Biochemist: The target is a bacterial 2-iminobutanoate/2-iminopropanoate deaminase: MSGTAPIDPSTGELVKGPVQAQVAQCLRNISAILTAAGSSLEKAVSATLIVADEEDFAGANEEWLKWFPQNPPARQGAKMPVRIADMKVSIAMIAEA

The starting nanobody, numbered sequentially along its chain, is: QVQLQESGGGLVQAGGSLRLSCAASGRTSSLNLMGWFRQAPGKEREFVAAVDLRLGTPYYADSVKGRFTISRDNAKNTVFLQMNSLKPEDTAVYYCAGVRSDLMALLYQRADYWGKGTQVTVSS

Co-folded model of the target and the binder:
Amino acid sequence: MSGTAPIDPSTGELVKGPVQAQVAQCLRNISAILTAAGSSLEKAVSATLIVADEEDFAGANEEWLKWFPQNPPARQGAKMPVRIADMKVSIAMIAEA
Amino acid sequence: QVQLQESGGGLVQAGGSLRLSCAASGRTSSLNLMGWFRQAPGKEREFVAAVDLRLGTPYYADSVKGRFTISRDNAKNTVFLQMNSLKPEDTAVYYCAGVRSDLMALLYQRADYWGKGTQVTVSS
């Protein structure tokens, strides 16, 4: 999985606003996917935090730490190859079954 | 397995409109997103727009947001790009692309399927 967009699944629209809100939505979407597959965010082993602008990395990290206060997965950062309107962040993740 | 065929290109004056179509055939149920790229002479191919085929979510490059609209006709496995307020800078060959994975694969130009392209020329 190369990245999960911050889409509100009930509306089909990108969550507008600060990067923190988008990280939260990405993680909610990933949690739903993992749960449907019999896993969970607690079983995450690897993640990539993909930002549109380097300036948003600190805000993205701020929200990330609220979700993983202990035993976080291994994480790396990357920059989006193309600027997508209204999208500040995407998250790719691998978890144990 | 999937074939993509673009249509709707042509010559139009600045400020005008065109509608591009991309028809998908073959094993189309495997596609998660379809989208459009463009390449002007001497320039790198660049992302234009994409649509999530399940949720209908559109994605746009900053340069076209507000002028272009991507949409899908679910019954015909066809994606459209409505291009309004066209500028000479929009002149390019427009390529349809499809991926079985996700948006990031498209953005890295690692689409599973590509069309042959259709020329759009915007005169001043």

Structural biologist: Every structure and binding outcome here comes from computation, not experiment.

Biochemist: In the first round, does Leu55His/Met104Leu/Tyr108Val strengthen the binder's hold?

Structural biologist: No, predicted binding gets much weaker. In the starting binder, CDR2's Leu55 grazes target Ile7, while CDR3's Met104 and Tyr108 rest against target Ile50 and Pro81, respectively. The variant cannot be placed reliably, and no single mutation can be blamed.

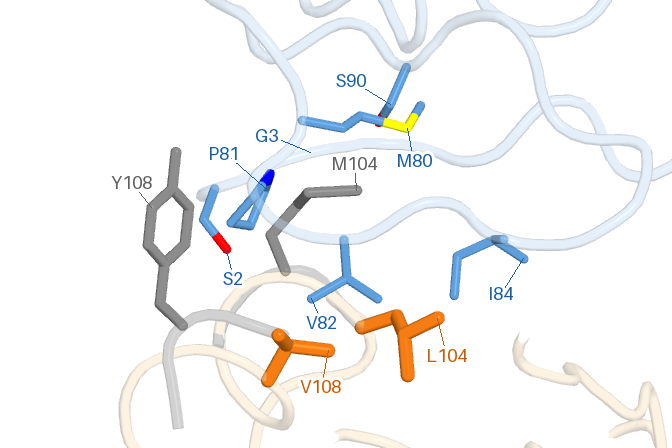
Met104Leu/Tyr108Val is overlaid on the earlier pose near target Met80 and Pro81, with old side chains gray, new ones orange and target residues blue. Throughout, dashed lines are the polar contacts of just the one model drawn; the description keeps to bonds found in a majority of the models.

Biochemist: Is Tyr108Arg/Gln109Glu/Asp112Asn likely to make the binder stickier?

Structural biologist: No, predicted binding is about unchanged. Arginine keeps tyrosine's contact with target Pro81, and CDR3 positions 109 and 112 make no steady contact before or after. The starting design remains the baseline.

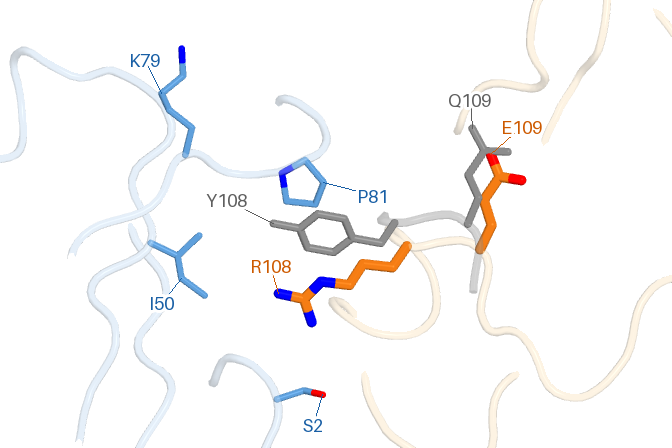
Tyr108Arg/Gln109Glu is shown with target Ile50, Lys79 and Pro81.

Biochemist: What is the net effect of Ala105Tyr?

Structural biologist: A net loss in predicted binding. This CDR3 alanine has no steady target contact, and the tyrosine variant's pose is uncertain, so contacts don't explain the loss.

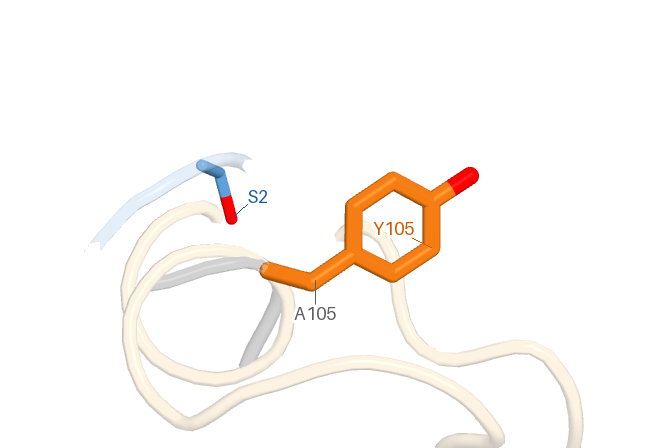
Ala105Tyr is overlaid on the earlier pose near target Ser2.

Biochemist: True or false: Asp102Leu would boost affinity.

Structural biologist: False; predicted affinity falls sharply. Asp102 in CDR3 hydrogen-bonds to target Ser2 and the backbone of Gly3. Leucine's side chain cannot make such bonds, which may be why no dependable pose emerges.

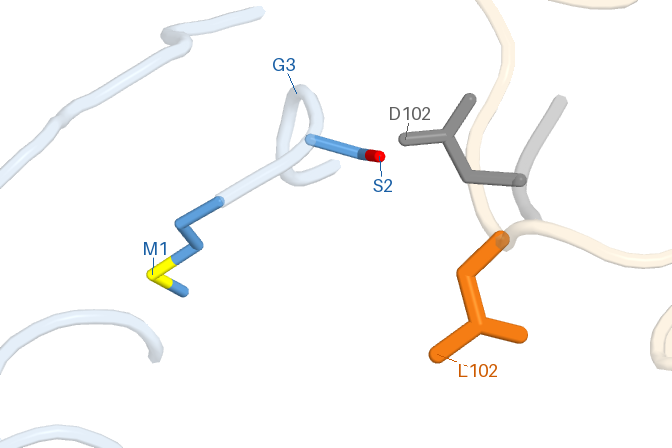
Asp102Leu appears beside target Met1, Ser2 and Gly3.

Biochemist: Is the binder improved by Asp102Asn/Ala105Leu/Leu107Trp?

Structural biologist: It appears not; modelled binding worsens, with no clear pose. The mutations remove the charge at binder position 102, enlarge 105, and put a bulky ring where Leu107 meets target Val82 and Ile84. Their effects can't be separated.

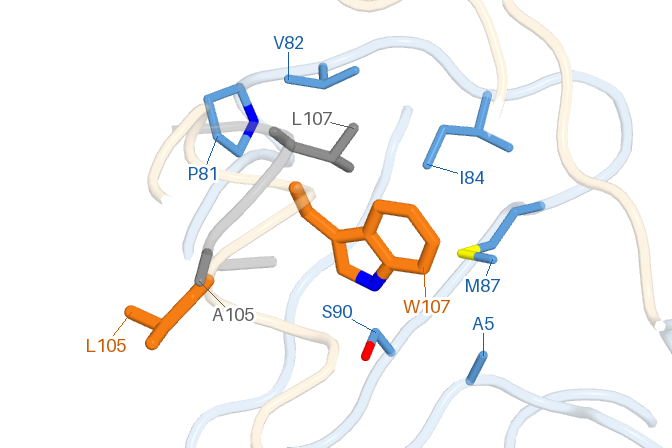
Ala105Leu/Leu107Trp is shown with target Val82, Ile84 and Met87.

Biochemist: How would Met104Thr/Leu107Ala/Gln109Lys change the interaction?

Structural biologist: It is predicted to strengthen it greatly, and this becomes the baseline. The pose shifts. Binder residue 104 leaves target Ile50 to sit against Gly3 and Ser90, hydrogen-bonding to the serine. Residue 107 trades packing against target Val82 and Ile84 for contact with Met80 and a backbone-to-backbone hydrogen bond with Val82. Lys109 reaches target Val82, where glutamine had no steady partner.

CDR2 gains contacts with target Pro9 and Thr11, while losing some with Ile7, Gly12 and Ile84. Smaller side chains may let CDR3 settle closer, though this round isolates none of the three.

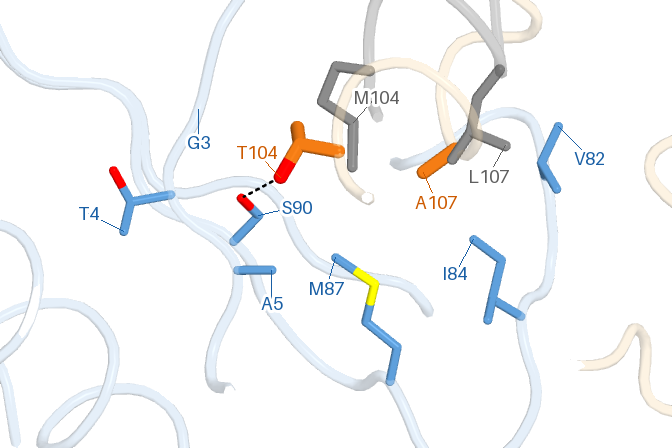
Met104Thr/Leu107Ala appears with target Gly3, Val82 and Ser90.

Biochemist: Does the reversal Ala107Leu strengthen the hold?

Structural biologist: No, computed binding gets much weaker. Leucine keeps the contact with target Met80 and the bond to Val82, and adds Ile84. But CDR2 reverts to its earlier contacts, losing target Pro9 and Thr11. Alanine evidently matters, probably because its small size permits the shifted pose.

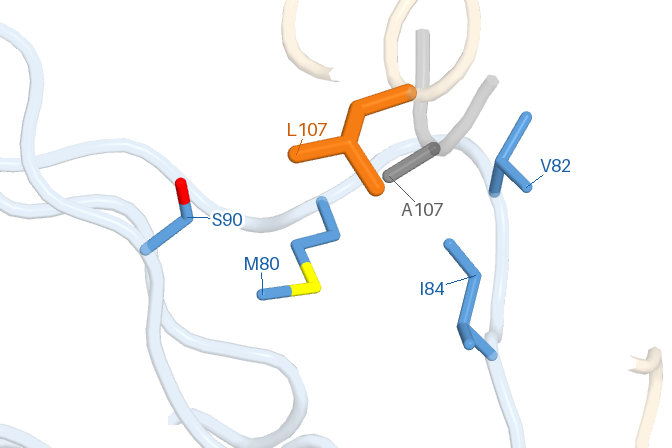
Ala107Leu is drawn among target Met80, Val82 and Ile84.

Biochemist: Is Tyr108Ile likely to make the binder stickier?

Structural biologist: No, it is predicted to be far less sticky. The baseline's Tyr108 lies against target Ile50 and Pro81, whereas the variant has no trustworthy placement. Isoleucine branches next to the backbone and may fit poorly here.

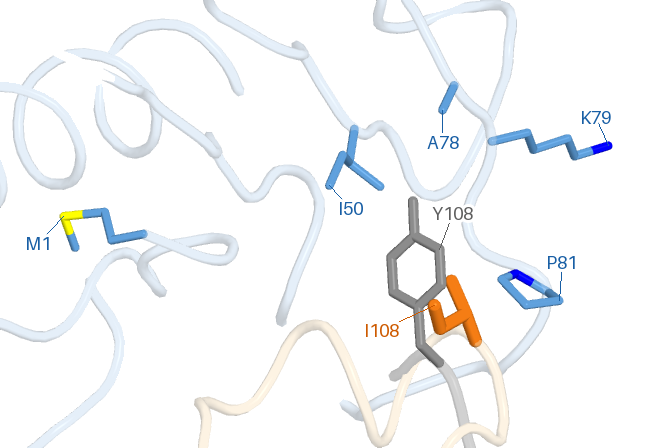
Tyr108Ile is shown with target Ile50, Lys79 and Pro81.

Biochemist: What is the net effect of Thr104Met/Ala105Ser/Tyr108Leu?

Structural biologist: A large predicted loss. Binder residue 104 gives up target Gly3 and Ser90 and only brushes Ile50. Leu108 keeps target Pro81 but loses Ile50, and binder position 105 still has no steady partner. Contacts with target Ala5, Pro9 and Leu14 also disappear. Losing threonine's hydroxyl plausibly contributes.

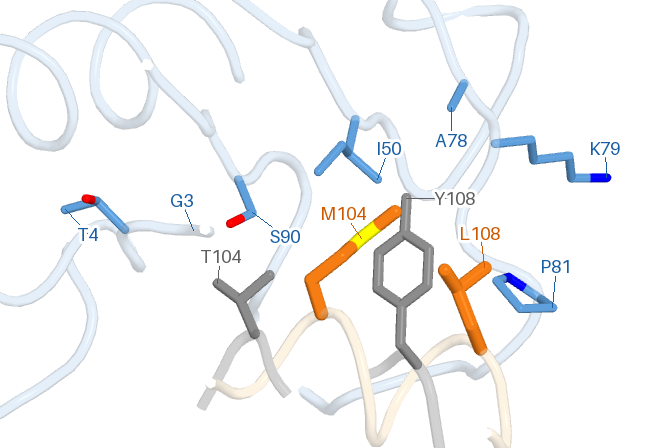
Thr104Met/Tyr108Leu appears with target Gly3, Ile50, Pro81 and Ser90.

Biochemist: True or false: Asp102Asn/Leu103His/Tyr108Glu would boost affinity.

Structural biologist: False; expected affinity drops steeply, and the pose is unresolved. In the baseline, Asp102 bonds to the backbone of target Ala5, and Leu103 nestles among target Leu14, Ile84 and Met87. Histidine at 103 and glutamate at 108 both bring polar groups to greasy surfaces, a possible cause.

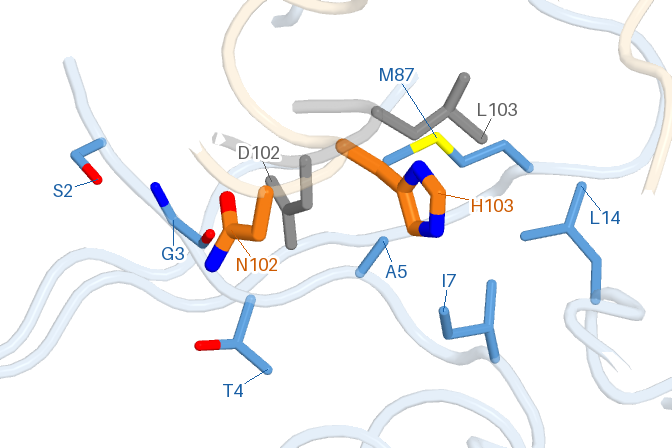
Asp102Asn/Leu103His is overlaid on the earlier pose near target Ala5, Leu14 and Met87.

Biochemist: Is the binder improved by Leu103Tyr alone?

Structural biologist: It appears not; predicted binding is far worse, with no convincing pose. The hydrophobic patch of target Leu14, Ile84 and Met87 accommodates leucine, and tyrosine is probably too large or too polar.

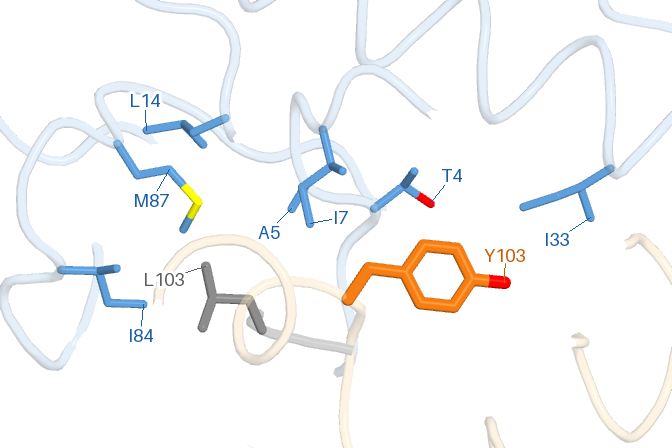
Leu103Tyr is drawn among target Leu14, Ile84 and Met87.

Biochemist: How would Tyr59Thr change the interaction?

Structural biologist: It would weaken it greatly, by prediction. Tyr59 in CDR2 hydrogen-bonds to the backbone of target Gly12 and leans on Leu14; threonine merely skims target Ile84. Binder Leu103 also loses target Ile84 and Met87, suggesting that the ring supports neighbouring packing. A new bond from binder Arg110 to target Met1's backbone doesn't compensate.

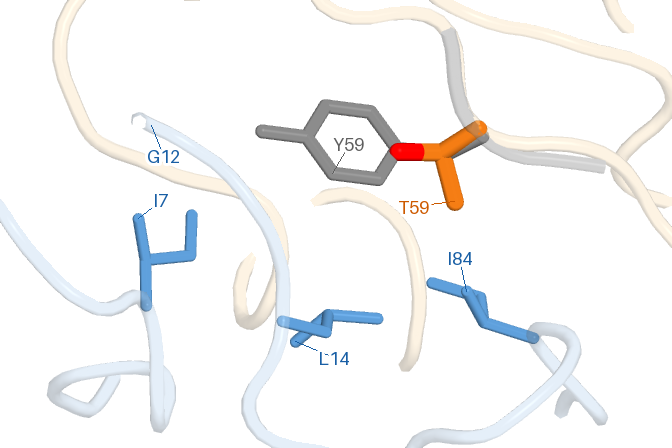
Tyr59Thr appears with target Gly12, Leu14 and Ile84.

Biochemist: Does Tyr108Met strengthen the hold?

Structural biologist: Yes, it strengthens predicted binding and joins the baseline. Methionine gives up target Ile50 but keeps Pro81. Meanwhile, binder Ala107 gains target Met87, and binder Lys109 gains target Pro81. A flexible, unbranched side chain may let its neighbours fit more closely.

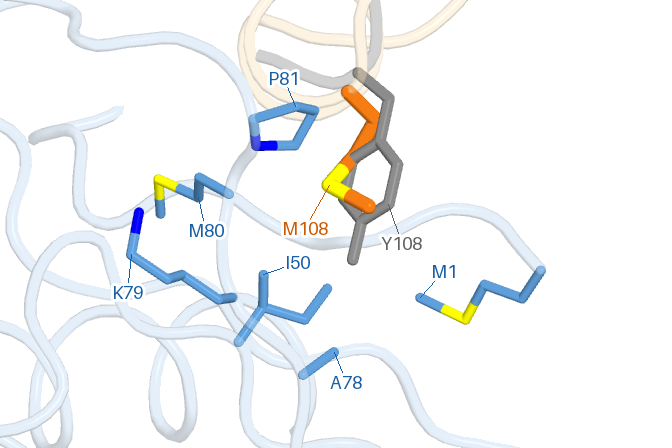
Tyr108Met is shown with target Ile50, Met80 and Pro81.

Biochemist: Is Thr57Trp/Met108Ile/Arg110Asn likely to make the binder stickier?

Structural biologist: No, it is modelled as far less sticky, with no settled pose. Thr57 in CDR2 bonds to the backbone of target Thr11 and touches Gly12 and Glu13, where tryptophan may be too bulky. Isoleucine at binder position 108 already fares badly alone, so it could explain the loss too. Binder Arg110 has no steady contact to lose.

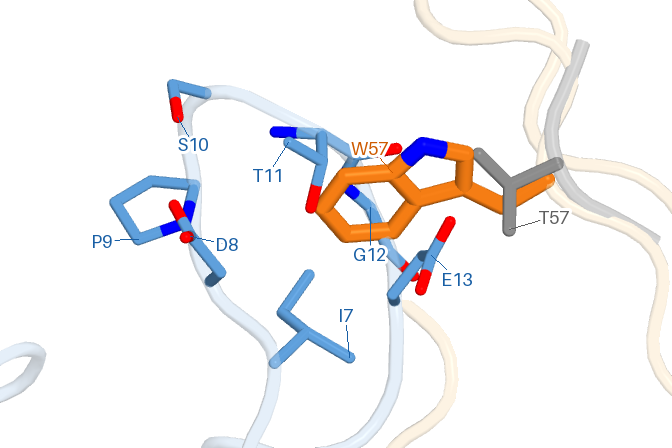
Thr57Trp is overlaid on the earlier pose near target Thr11, Gly12 and Glu13.

Biochemist: What is the net effect of Leu55Ala?

Structural biologist: A net loss in computed binding. Binder Leu55 now rests on target Ser10 and Thr11, which alanine seems too short to reach. Binder Thr57 also switches its hydrogen bond from the backbone of target Thr11 to that of Gly12.

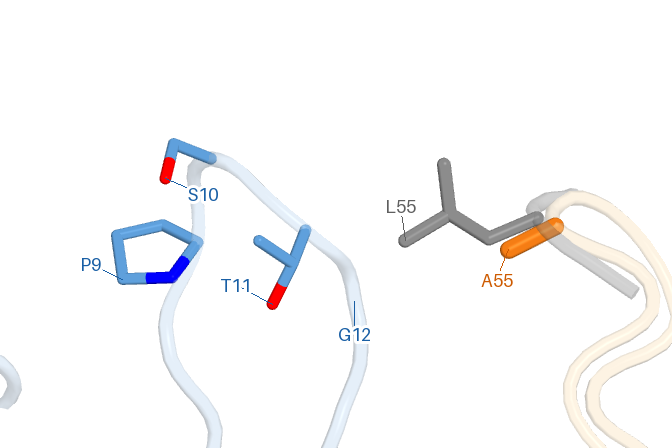
Leu55Ala appears beside target Ser10, Thr11 and Gly12.

Biochemist: True or false: Arg54Phe/Thr104Val/Lys109Ile would boost affinity.

Structural biologist: False; predicted affinity goes far down, and placement becomes unreliable. In the baseline, CDR2's Arg54 only grazes target Pro9, while Lys109 contacts target Pro81 and Val82. Valine matches binder Thr104 in shape but lacks its hydroxyl, putting hydrogen bonds to target Ser90 and the Ala5 backbone at risk. That is a plausible cause, though not isolated.

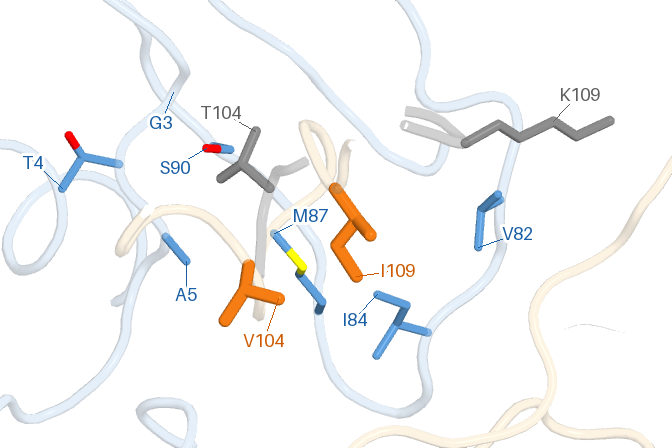
Thr104Val/Lys109Ile is overlaid on the earlier pose near target Ala5, Val82 and Ser90.

Biochemist: Is the binder improved by Ser101Asp/Asp102His/Leu106Tyr?

Structural biologist: It appears not; modelled binding worsens greatly, leaving the pose in doubt. In CDR3, Ser101 hardly reaches target Ser2, and Leu106 just brushes target Val82 and Ile84. Disturbing binder Asp102's bond to target Ala5 may matter, but so may the added charge and bulk nearby.

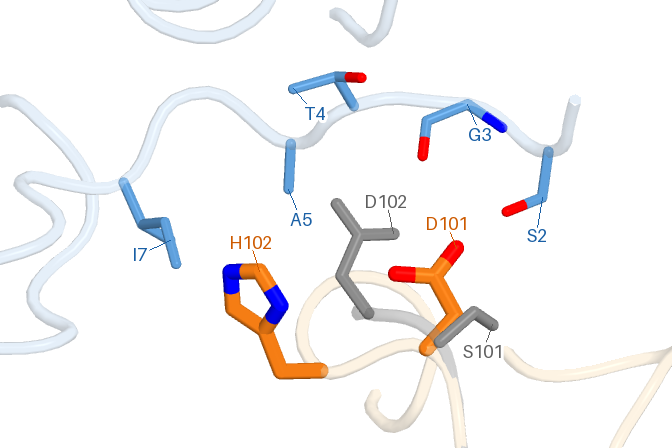
Ser101Asp/Asp102His is overlaid on the earlier pose near target Ser2 and Ala5.

Biochemist: Which design is best overall?

Structural biologist: The one carrying Met104Thr/Leu107Ala/Tyr108Met/Gln109Lys, predicted to bind far better than the start, with a confidently modelled interface: QVQLQESGGGLVQAGGSLRLSCAASGRTSSLNLMGWFRQAPGKEREFVAAVDLRLGTPYYADSVKGRFTISRDNAKNTVFLQMNSLKPEDTAVYYCAGVRSDLTALAMKRADYWGKGTQVTVSS

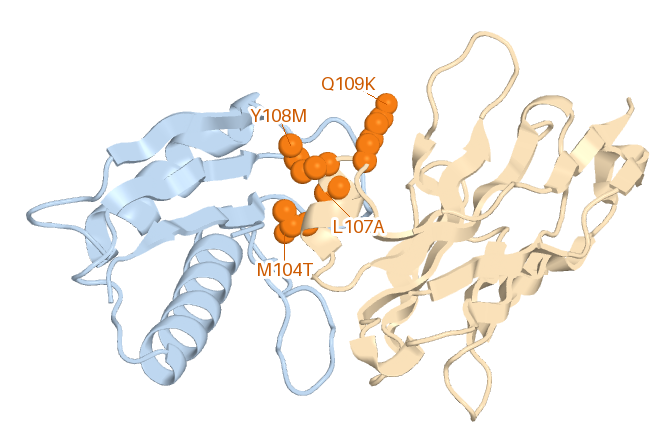
The final complex shows the target in pale blue and the binder in pale orange, with side chains that differ from the start as orange spheres.

Biochemist: What does this target want from a binder?

Structural biologist: The predictions favor a CDR3 fitted closely to the target's loops. That means aspartate at 102 and threonine at 104 for hydrogen bonds to target Ala5 and Ser90, with leucine at 103 for the hydrophobic patch. Along target Met80 to Val82, they favor a small alanine at 107 and a flexible methionine at 108. Binder Lys109 packs there too, though its own contribution is not isolated.

In CDR2, they favor keeping Leu55 for packing, and Thr57 and Tyr59 for hydrogen bonds to the target's backbone. The framework is never varied, but its Phe47 meets target Val82 and Ile84, its Tyr60 and Asp62 contact target Ala85, and its Lys65 forms a salt bridge with target Asp86.

In the binder, the predictions argue against leucine at 102 or 107, tyrosine at 103 or 105, isoleucine at 108, and shortening the side chains at 55 or 59.